Refining a nanobody against a 2OG-Fe(II) oxygenase

The target is a 2OG-Fe(II) oxygenase from Pseudomonadota, or possibly one domain of it. The site is built mostly from strands and loops, mixing aromatic and charged side chains.

Target sequence: MTANKELRVIEHFYDAAESDSIYRRLLLEQNWPDNRYSVAGREFMLPRLQTWHADPGISYSYSNNLLQTRSWTPLLSDIRQKIEHFLNFSFNSVLVNLYRNGEDYVGWHADNEAELGERPFIASLTLGATRRFAFRHKKTAENGSILLGSGTLLVMQPDFQHHWLHSIPIDSELTQGRINLTFRKVIVPK

Starting nanobody: QVQLQESGGGLVQAGSSLRLACAATGSTFGIDVMGWYRQAPGKQRGMVAIITIGGTTAYADSVKGRFTISRDNAKNTVYLQMNSLKPEDTATYYCHAQDPPGGSPFGSDEEYWGQGTQVTVSS

Predicted starting complex, target first:
Amino acid sequence: MTANKELRVIEHFYDAAESDSIYRRLLLEQNWPDNRYSVAGREFMLPRLQTWHADPGISYSYSNNLLQTRSWTPLLSDIRQKIEHFLNFSFNSVLVNLYRNGEDYVGWHADNEAELGERPFIASLTLGATRRFAFRHKKTAENGSILLGSGTLLVMQPDFQHHWLHSIPIDSELTQGRINLTFRKVIVPK
Amino acid sequence: QVQLQESGGGLVQAGSSLRLACAATGSTFGIDVMGWYRQAPGKQRGMVAIITIGGTTAYADSVKGRFTISRDNAKNTVYLQMNSLKPEDTATYYCHAQDPPGGSPFGSDEEYWGQGTQVTVSS
């Protein structure tokens, strides 16, 4: 496990009992849609399920799809407030990802879109199964990983997205699900 | 980061068969969709066949029943079996691979292209 100076890991941000309770509530509350993406005009299933929530006036656009923006729920609002208080930072959106089992994943990417600003500050809460968070340097190919267990808050510091790609690799033997809440501040034009 | 290398092209007579292969190397984790596109001179590049890591396939109408795409996930290799070739199948055939969209709500897909392999079908 290689330390990364642009990642901050807060284990037990929620304790085990709280994490398990929040996980089960989110499974039931989120009304998970079939999320899809397009290749050559054909639709395919994402290798995970997602819901997107944001403040009024913020819309989501995802490659060749427009994901429906939902309002904050009481549960998601409570989680946001705890994270905002702890970090002394405000967020206006959350992407909620369900990895149903170890075959669900996200490939190498960075959160470096213009809508997130030049140096985004991003907080990611893990609930449920422990999954490996892999990172790789864009220029040097330096790499590493950390295990993100239930109740862990990962903070991706402002320059992380500029320097690193990250992923959640397939874990073929894992049958338990993971929910990730990724909090971002979308830049509203004005 | 991902390199795609095609093989199996060539010059054949109408009615013949060819089998194309495309091997992906490098940081291949996360690639879901692989496939073949083709471009004849003066035409736009168009999809021929695609296959997901789970085995779901799609074909252009012009090749259905004649072409079969398959995939060996352990080798990160995709194949195109081309039967009953016609002169109108003459084109440069490009291998393509694509990650699903990332976790960012505003992110774009990563996609990769091979250099292409020529298939020429004489009448």

Numbering runs sequentially along each chain and follows no antibody scheme. All structures and binding effects here are computed predictions, not laboratory measurements. Each step makes replacements in the template, the best nanobody so far.

The first step combines Asp32Gly, Ile50Pro, Tyr59Asn and Pro100Tyr. On the target, Asp32 hydrogen-bonds to Tyr37, Ile50 rests on Phe44, Tyr59 grazes Arg42, and Pro100 lies against Tyr37 and Pro47. The variant is predicted to bind worse. It has no reliable pose, so the cause is uncertain, though proline may disturb the strand at position 50.

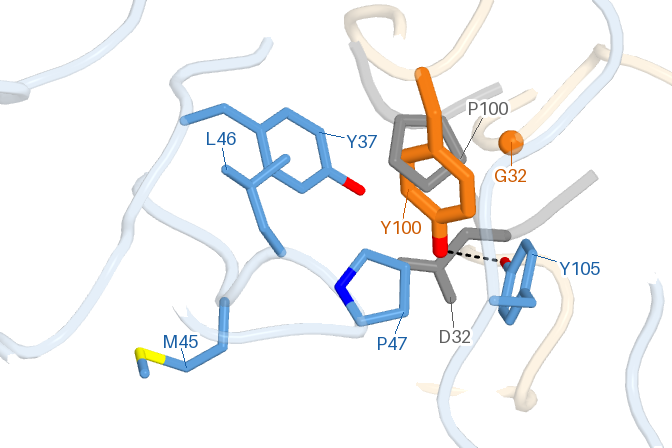
Pro100Tyr and Asp32Gly near target Tyr37, Pro47 and Tyr105, with old side chains gray, new ones orange and target residues blue. Dashes in these pictures mark polar contacts in a single prediction; some don't hold up in repeat predictions, and the text doesn't count them.

Ile53Arg alters a CDR2 residue with no steady target contact. The modelled interaction gets stronger, and this becomes the template. Arg53 only brushes target Tyr105 and Ile170, while contacts shift in CDR1 and CDR3. The gain belongs to this replacement, but such light contact does not explain it.

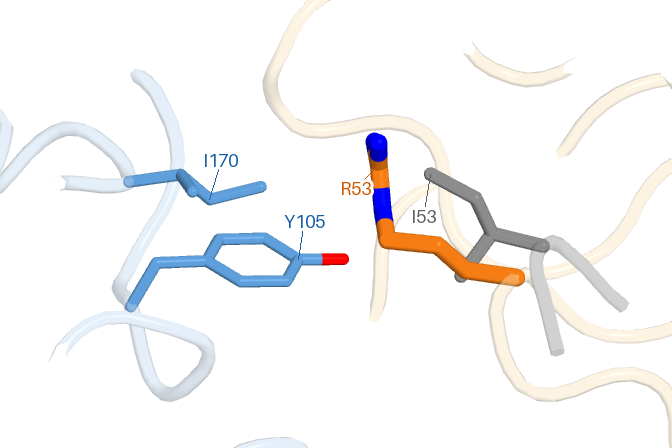
Ile53Arg beside target Tyr105 and Ile170.

Next come Ile50Tyr, Pro105Phe and Phe106Asp. Ile50 touches target Phe44, and in CDR3, Pro105 meets target Trp52 and Leu95 while Phe106 fills a patch including target Trp52, Tyr62, Leu116 and Val186. The result is a far poorer predicted binder, with no dependable pose. Burying a carboxylate among those nonpolar groups is one plausible cost.

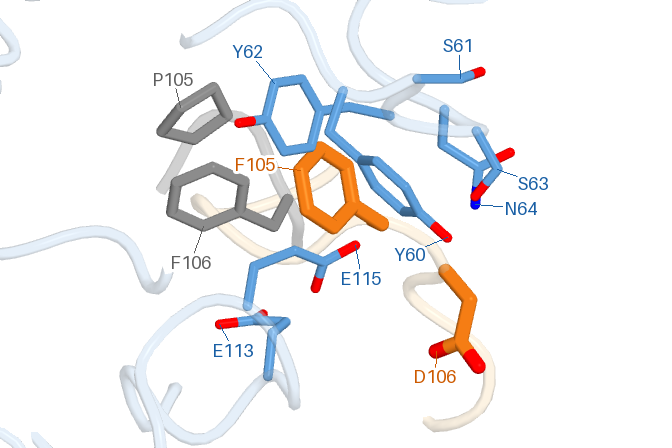
Pro105Phe and Phe106Asp laid onto the earlier pose, near target Tyr60, Tyr62, Glu113 and Glu115.

Ile31Lys, Ile50Phe and Tyr59Asn change residues that respectively skim target Tyr105, lean on target Phe44 and make a backbone hydrogen bond to target Arg42. This variant is expected to be a much weaker binder. Its placement is unresolved; a ring at position 50 may crowd the interface, but the other replacements could equally be responsible.

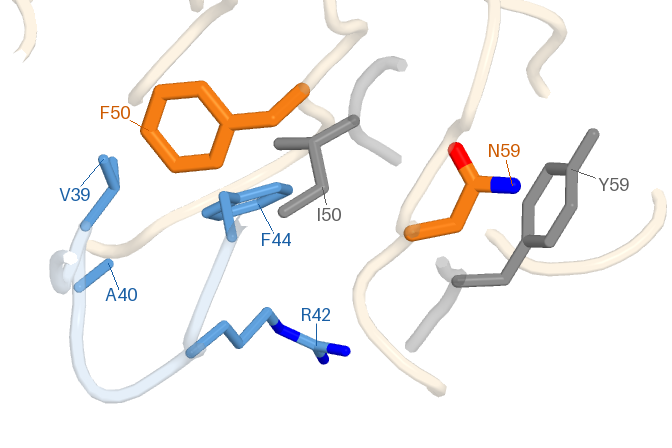
Ile50Phe and Tyr59Asn near target Arg42 and Phe44.

The following step brings Phe29Asp, Thr52Glu and Gly107Ser. Phe29 spreads over target Tyr105, Gly107, Trp108, Ser167 and Pro169, Thr52 touches target Phe44, and the Gly107 backbone bonds to target Glu113. The design is predicted to bind better, and all three are kept. Asp29 hydrogen-bonds to target Trp108, Glu52 still meets Phe44, and Ser107 bonds to Glu113. The broad aromatic contact at position 29 appears dispensable, though no replacement can be credited individually.

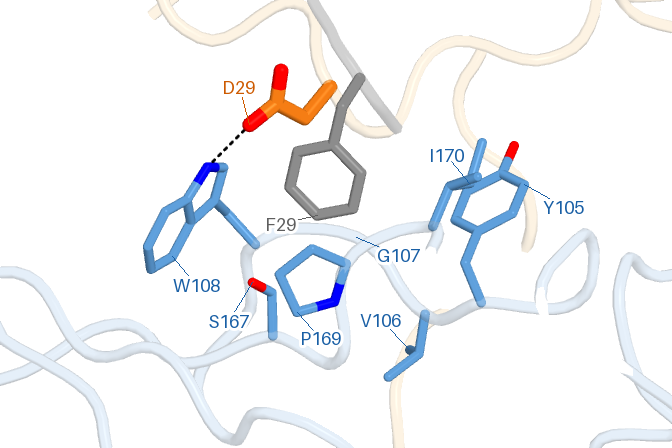
Phe29Asp beside target Tyr105, Trp108 and Pro169.

Pro100Arg, Ser104Asn and Phe106Lys all fall in CDR3. Pro100 sits on target Tyr37 and Pro47, Ser104 hydrogen-bonds to target Glu113, and Phe106 occupies its patch by target Leu116 and Val186. The modelled interaction gets much weaker, and no trustworthy pose emerges. Flexible, charged chains are probably poor substitutes for the two rings, even with target glutamates nearby.

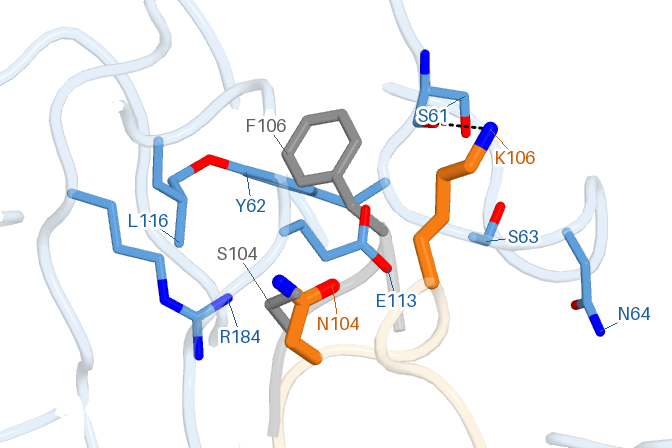
Phe106Lys and Ser104Asn near target Tyr62, Glu113, Leu116 and Arg184.

Asp32Asn, Gly54His, Gln98His and Asp109Ser are tried together. Asp32 bonds to target Tyr37, Gly54 has no steady partner, Gln98 touches target Val39 and bonds to the Ser38 backbone, and Asp109 lightly meets the same strand. This is a better predicted binder and the new template. Asn32 keeps its bond, His54 reaches target Glu103, and His98 bonds to target Tyr37 while lying against it, Val39 and Phe44. A ring that can hydrogen-bond plausibly suits this aromatic surface, and shedding two negative charges may also help.

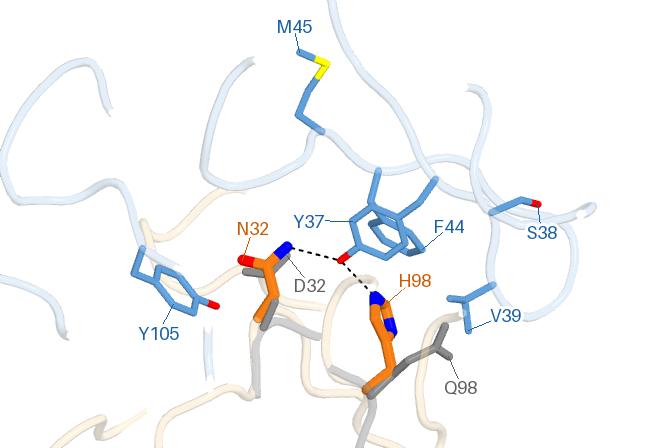
Gln98His and Asp32Asn near target Tyr37, Val39 and Phe44.

Then come Ser27Arg, Ser109Thr and Glu111Phe. Ser27 hydrogen-bonds to target Arg136, Ser109 grazes the strand around target Val39, and Glu111 rests on that valine. Predicted binding is far worse. Thr109 and Phe111 both contact Val39, while Arg27 lies on target Trp108 and Leu165 without the Arg136 bond. Placing one arginine near another may be part of the penalty.

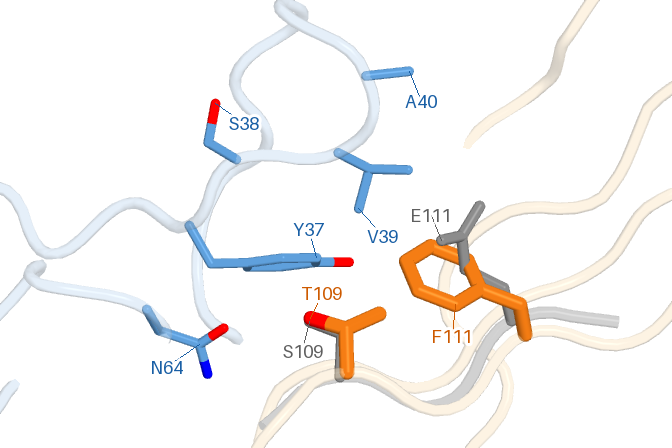
Ser109Thr and Glu111Phe near target Tyr37, Val39 and Ala40.

His96Phe, Gly102Leu and Ser108His replace a residue skimming target Val39, a glycine whose backbone bonds to target Arg48, and a serine brushing target Asn64. A much weaker binder is expected. Phe96 gains contact with target Val39 and Ala40, and Leu102 with target Val106, Gly107 and His109, but backbone bonds to target Arg48 and His109 disappear. The loop may need glycine at 102 to set its backbone against the target.

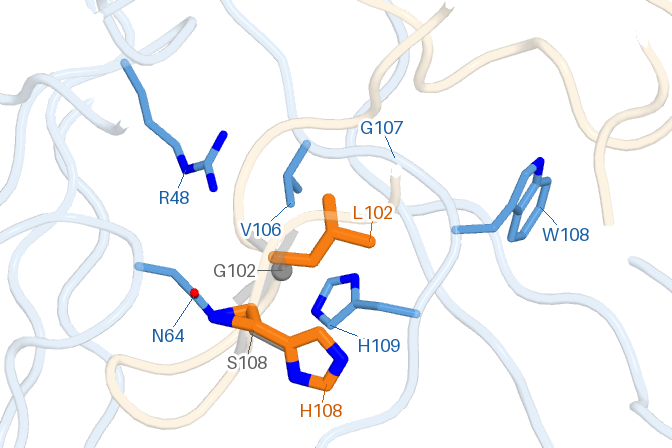
Gly102Leu and Ser108His near target Arg48, Asn64 and His109.

Asn32Asp, His54Gly and Ser107Gly restore starting residues. Asn32 bonds to target Tyr37, His54 touches target Glu103, and Ser107 now only grazes target Asn65 and Glu113. The modelled interaction gets far weaker. Asp32 still bonds to Tyr37, but the Glu103 contact goes, and the binder's His98 loses its Tyr37 bond and its contact with target Phe44. At least one reverted residue evidently matters, perhaps by helping to seat His98.

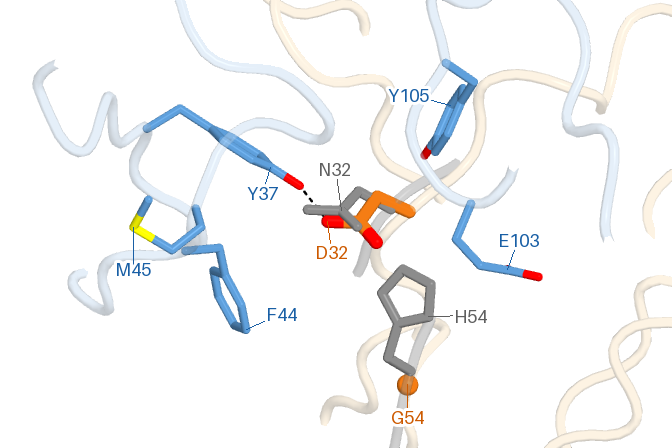
Asn32Asp and His54Gly near target Tyr37, Phe44 and Glu103.

Another step joins Val33Ala, Gly103Lys and Ser109Ala. Val33 touches target Phe44, the Gly103 backbone bonds to target His109 and Arg184, and Ser109 skims the strand around target Val39. The variant is expected to be a stronger binder and is carried forward. Lys103 keeps the Arg184 bond and lies along target Val106, Gly107 and His109. Ala33 retains Phe44, and the binder's Asn32 adds bonds to target Tyr105 and the Met45 backbone. The lysine may fill spare room while the alanines allow closer seating.

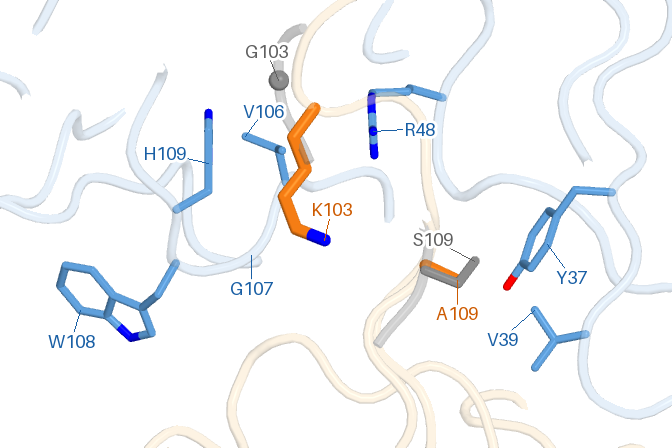
Gly103Lys and Ser109Ala near target Val39, Val106, Gly107 and His109.

Lys103Leu, Pro105Trp and Phe106Arg follow. Lys103 holds the contacts just described, Pro105 nestles against target Trp52, Tyr60 and Arg184, and Phe106 touches target Ser61, Glu113, Glu115, Leu116 and Val186. This design is predicted to bind much worse. Leu103 meets only target Asp111, Trp105 lies on target Trp52 and Leu116, and Arg106 moves to target Tyr62. The bulky tryptophan and charged arginine probably spoil the loop's fit.

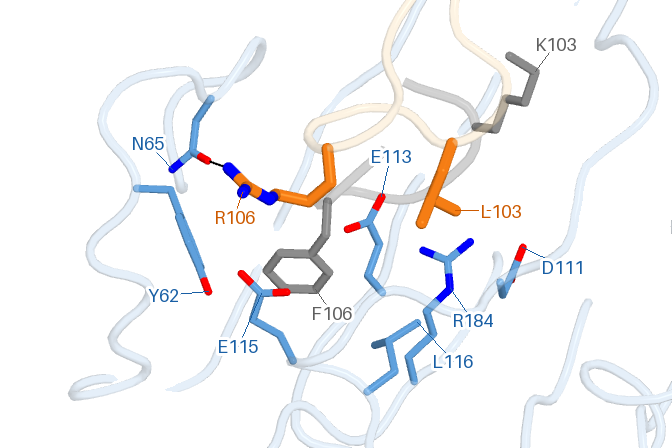
Lys103Leu and Phe106Arg near target Tyr62, Asp111, Leu116 and Arg184.

Arg53Tyr, Pro101Met and Phe106Glu again include position 106 in its patch. Arg53 now rests on target Tyr105 and Ile170, and Pro101 touches target Tyr37, Leu46 and Tyr62, with a backbone bond to Arg48. The outcome is a much poorer predicted binder. The pose shifts, and although Tyr53 finds partners including target Asp104, Met101 and Glu106 hardly touch anything. Target Glu113 and Glu115 may repel the new glutamate.

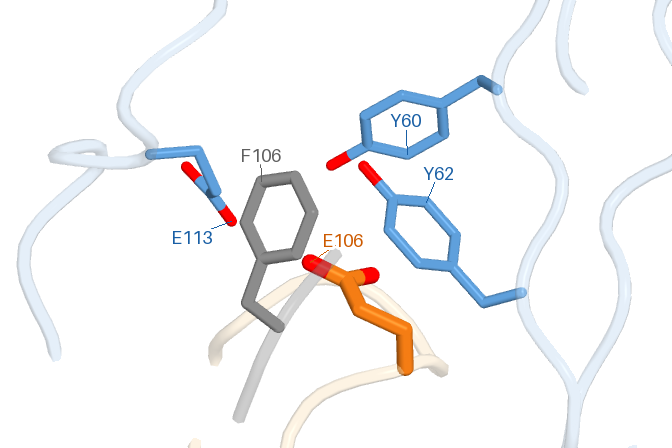
Phe106Glu near target Tyr60, Tyr62 and Glu113, with the old binder laid onto the new pose.

Ile50Thr, Arg53Glu, Pro100Met and Pro101Tyr come next. Ile50 contacts target Arg42 and Phe44, Arg53 target Tyr105 and Ile170, and the prolines flank target Tyr37. The modelled interaction weakens greatly, and the binder repositions. Thr50 bonds to Arg42, Glu53 just grazes Tyr105, Met100 reaches target Leu46 and Leu66, and Tyr101 bonds to Tyr105. CDR1 gains a salt bridge but loses hydrogen bonds to target Tyr37, Tyr105 and Arg136. The prolines probably hold CDR3 in a shape that suits the site.

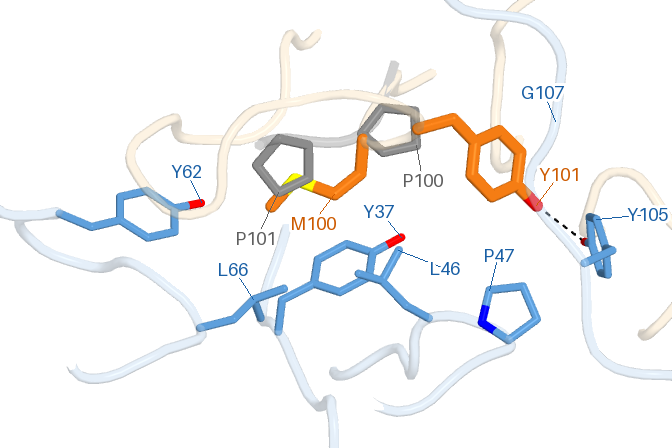
Pro101Tyr and Pro100Met near target Tyr37, Leu46, Pro47 and Tyr105, with the old binder laid onto the new pose.

Ser27Gly, Ser104Asn and Phe106Trp alter the serines bonded to target Arg136 and Glu113, respectively, and the phenylalanine in the patch. The variant is predicted to bind worse. Asn104 bonds to target Glu113 and Arg184, and Trp106 covers more of the patch and bonds to target Glu115, but Gly27 loses Arg136. That loss, or strain from the larger residues, may outweigh the added contacts.

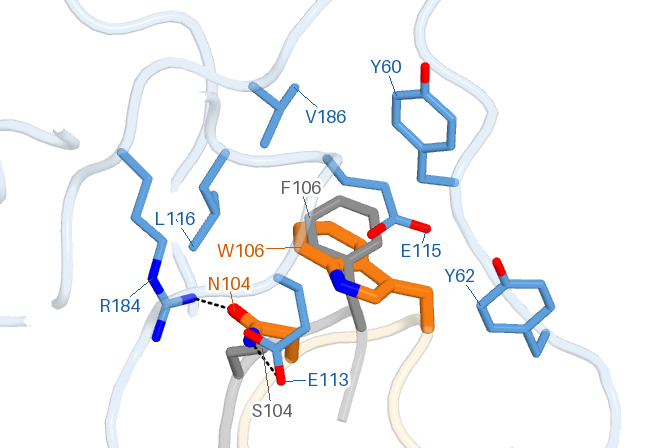
Phe106Trp and Ser104Asn near target Tyr60, Glu113, Glu115 and Arg184.

The best design is therefore the template carrying Phe29Asp, Asp32Asn, Val33Ala, Thr52Glu, Ile53Arg, Gly54His, Gln98His, Gly103Lys, Gly107Ser and Asp109Ala. It is a far better predicted binder than the start, with a confidently modelled interface.

Final nanobody: QVQLQESGGGLVQAGSSLRLACAATGSTDGINAMGWYRQAPGKQRGMVAIIERHGTTAYADSVKGRFTISRDNAKNTVYLQMNSLKPEDTATYYCHAHDPPGKSPFSSAEEYWGQGTQVTVSS

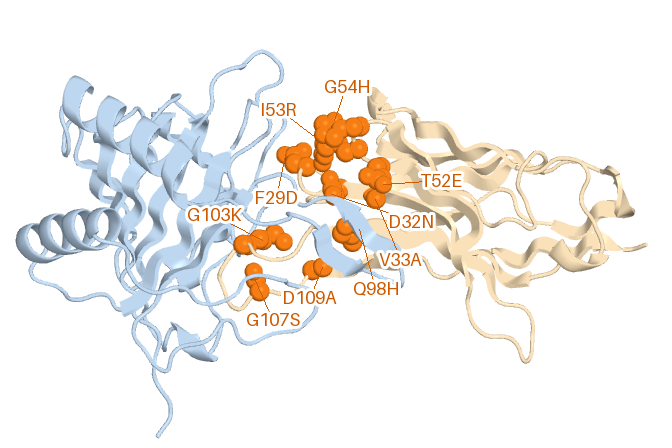
The final complex, with the target pale blue, the binder pale orange and side chains that differ from the start as orange spheres.

The predictions favor an interface carried mainly by CDR3: rigid prolines at 100 and 101 beside target Tyr37, glycine at 102 for backbone bonds, lysine at 103 along target His109, serine at 104 for target Glu113, proline at 105 against target Trp52, and phenylalanine at 106 by target Leu116 and Val186. Around this, they favor Ser27 for target Arg136, neutral hydrogen-bonding Asn32 and His98 at target Tyr37, Ala33 and Ile50 on target Phe44, Arg53 by target Tyr105, and His54 by target Glu103.

They disfavor charge at 106, aromatic rings at 50, replacing the CDR3 prolines, and sacrificing hydrogen bonds for extra bulk. Only Ile53Arg is tested alone, so the other preferences are inferences from combined replacements.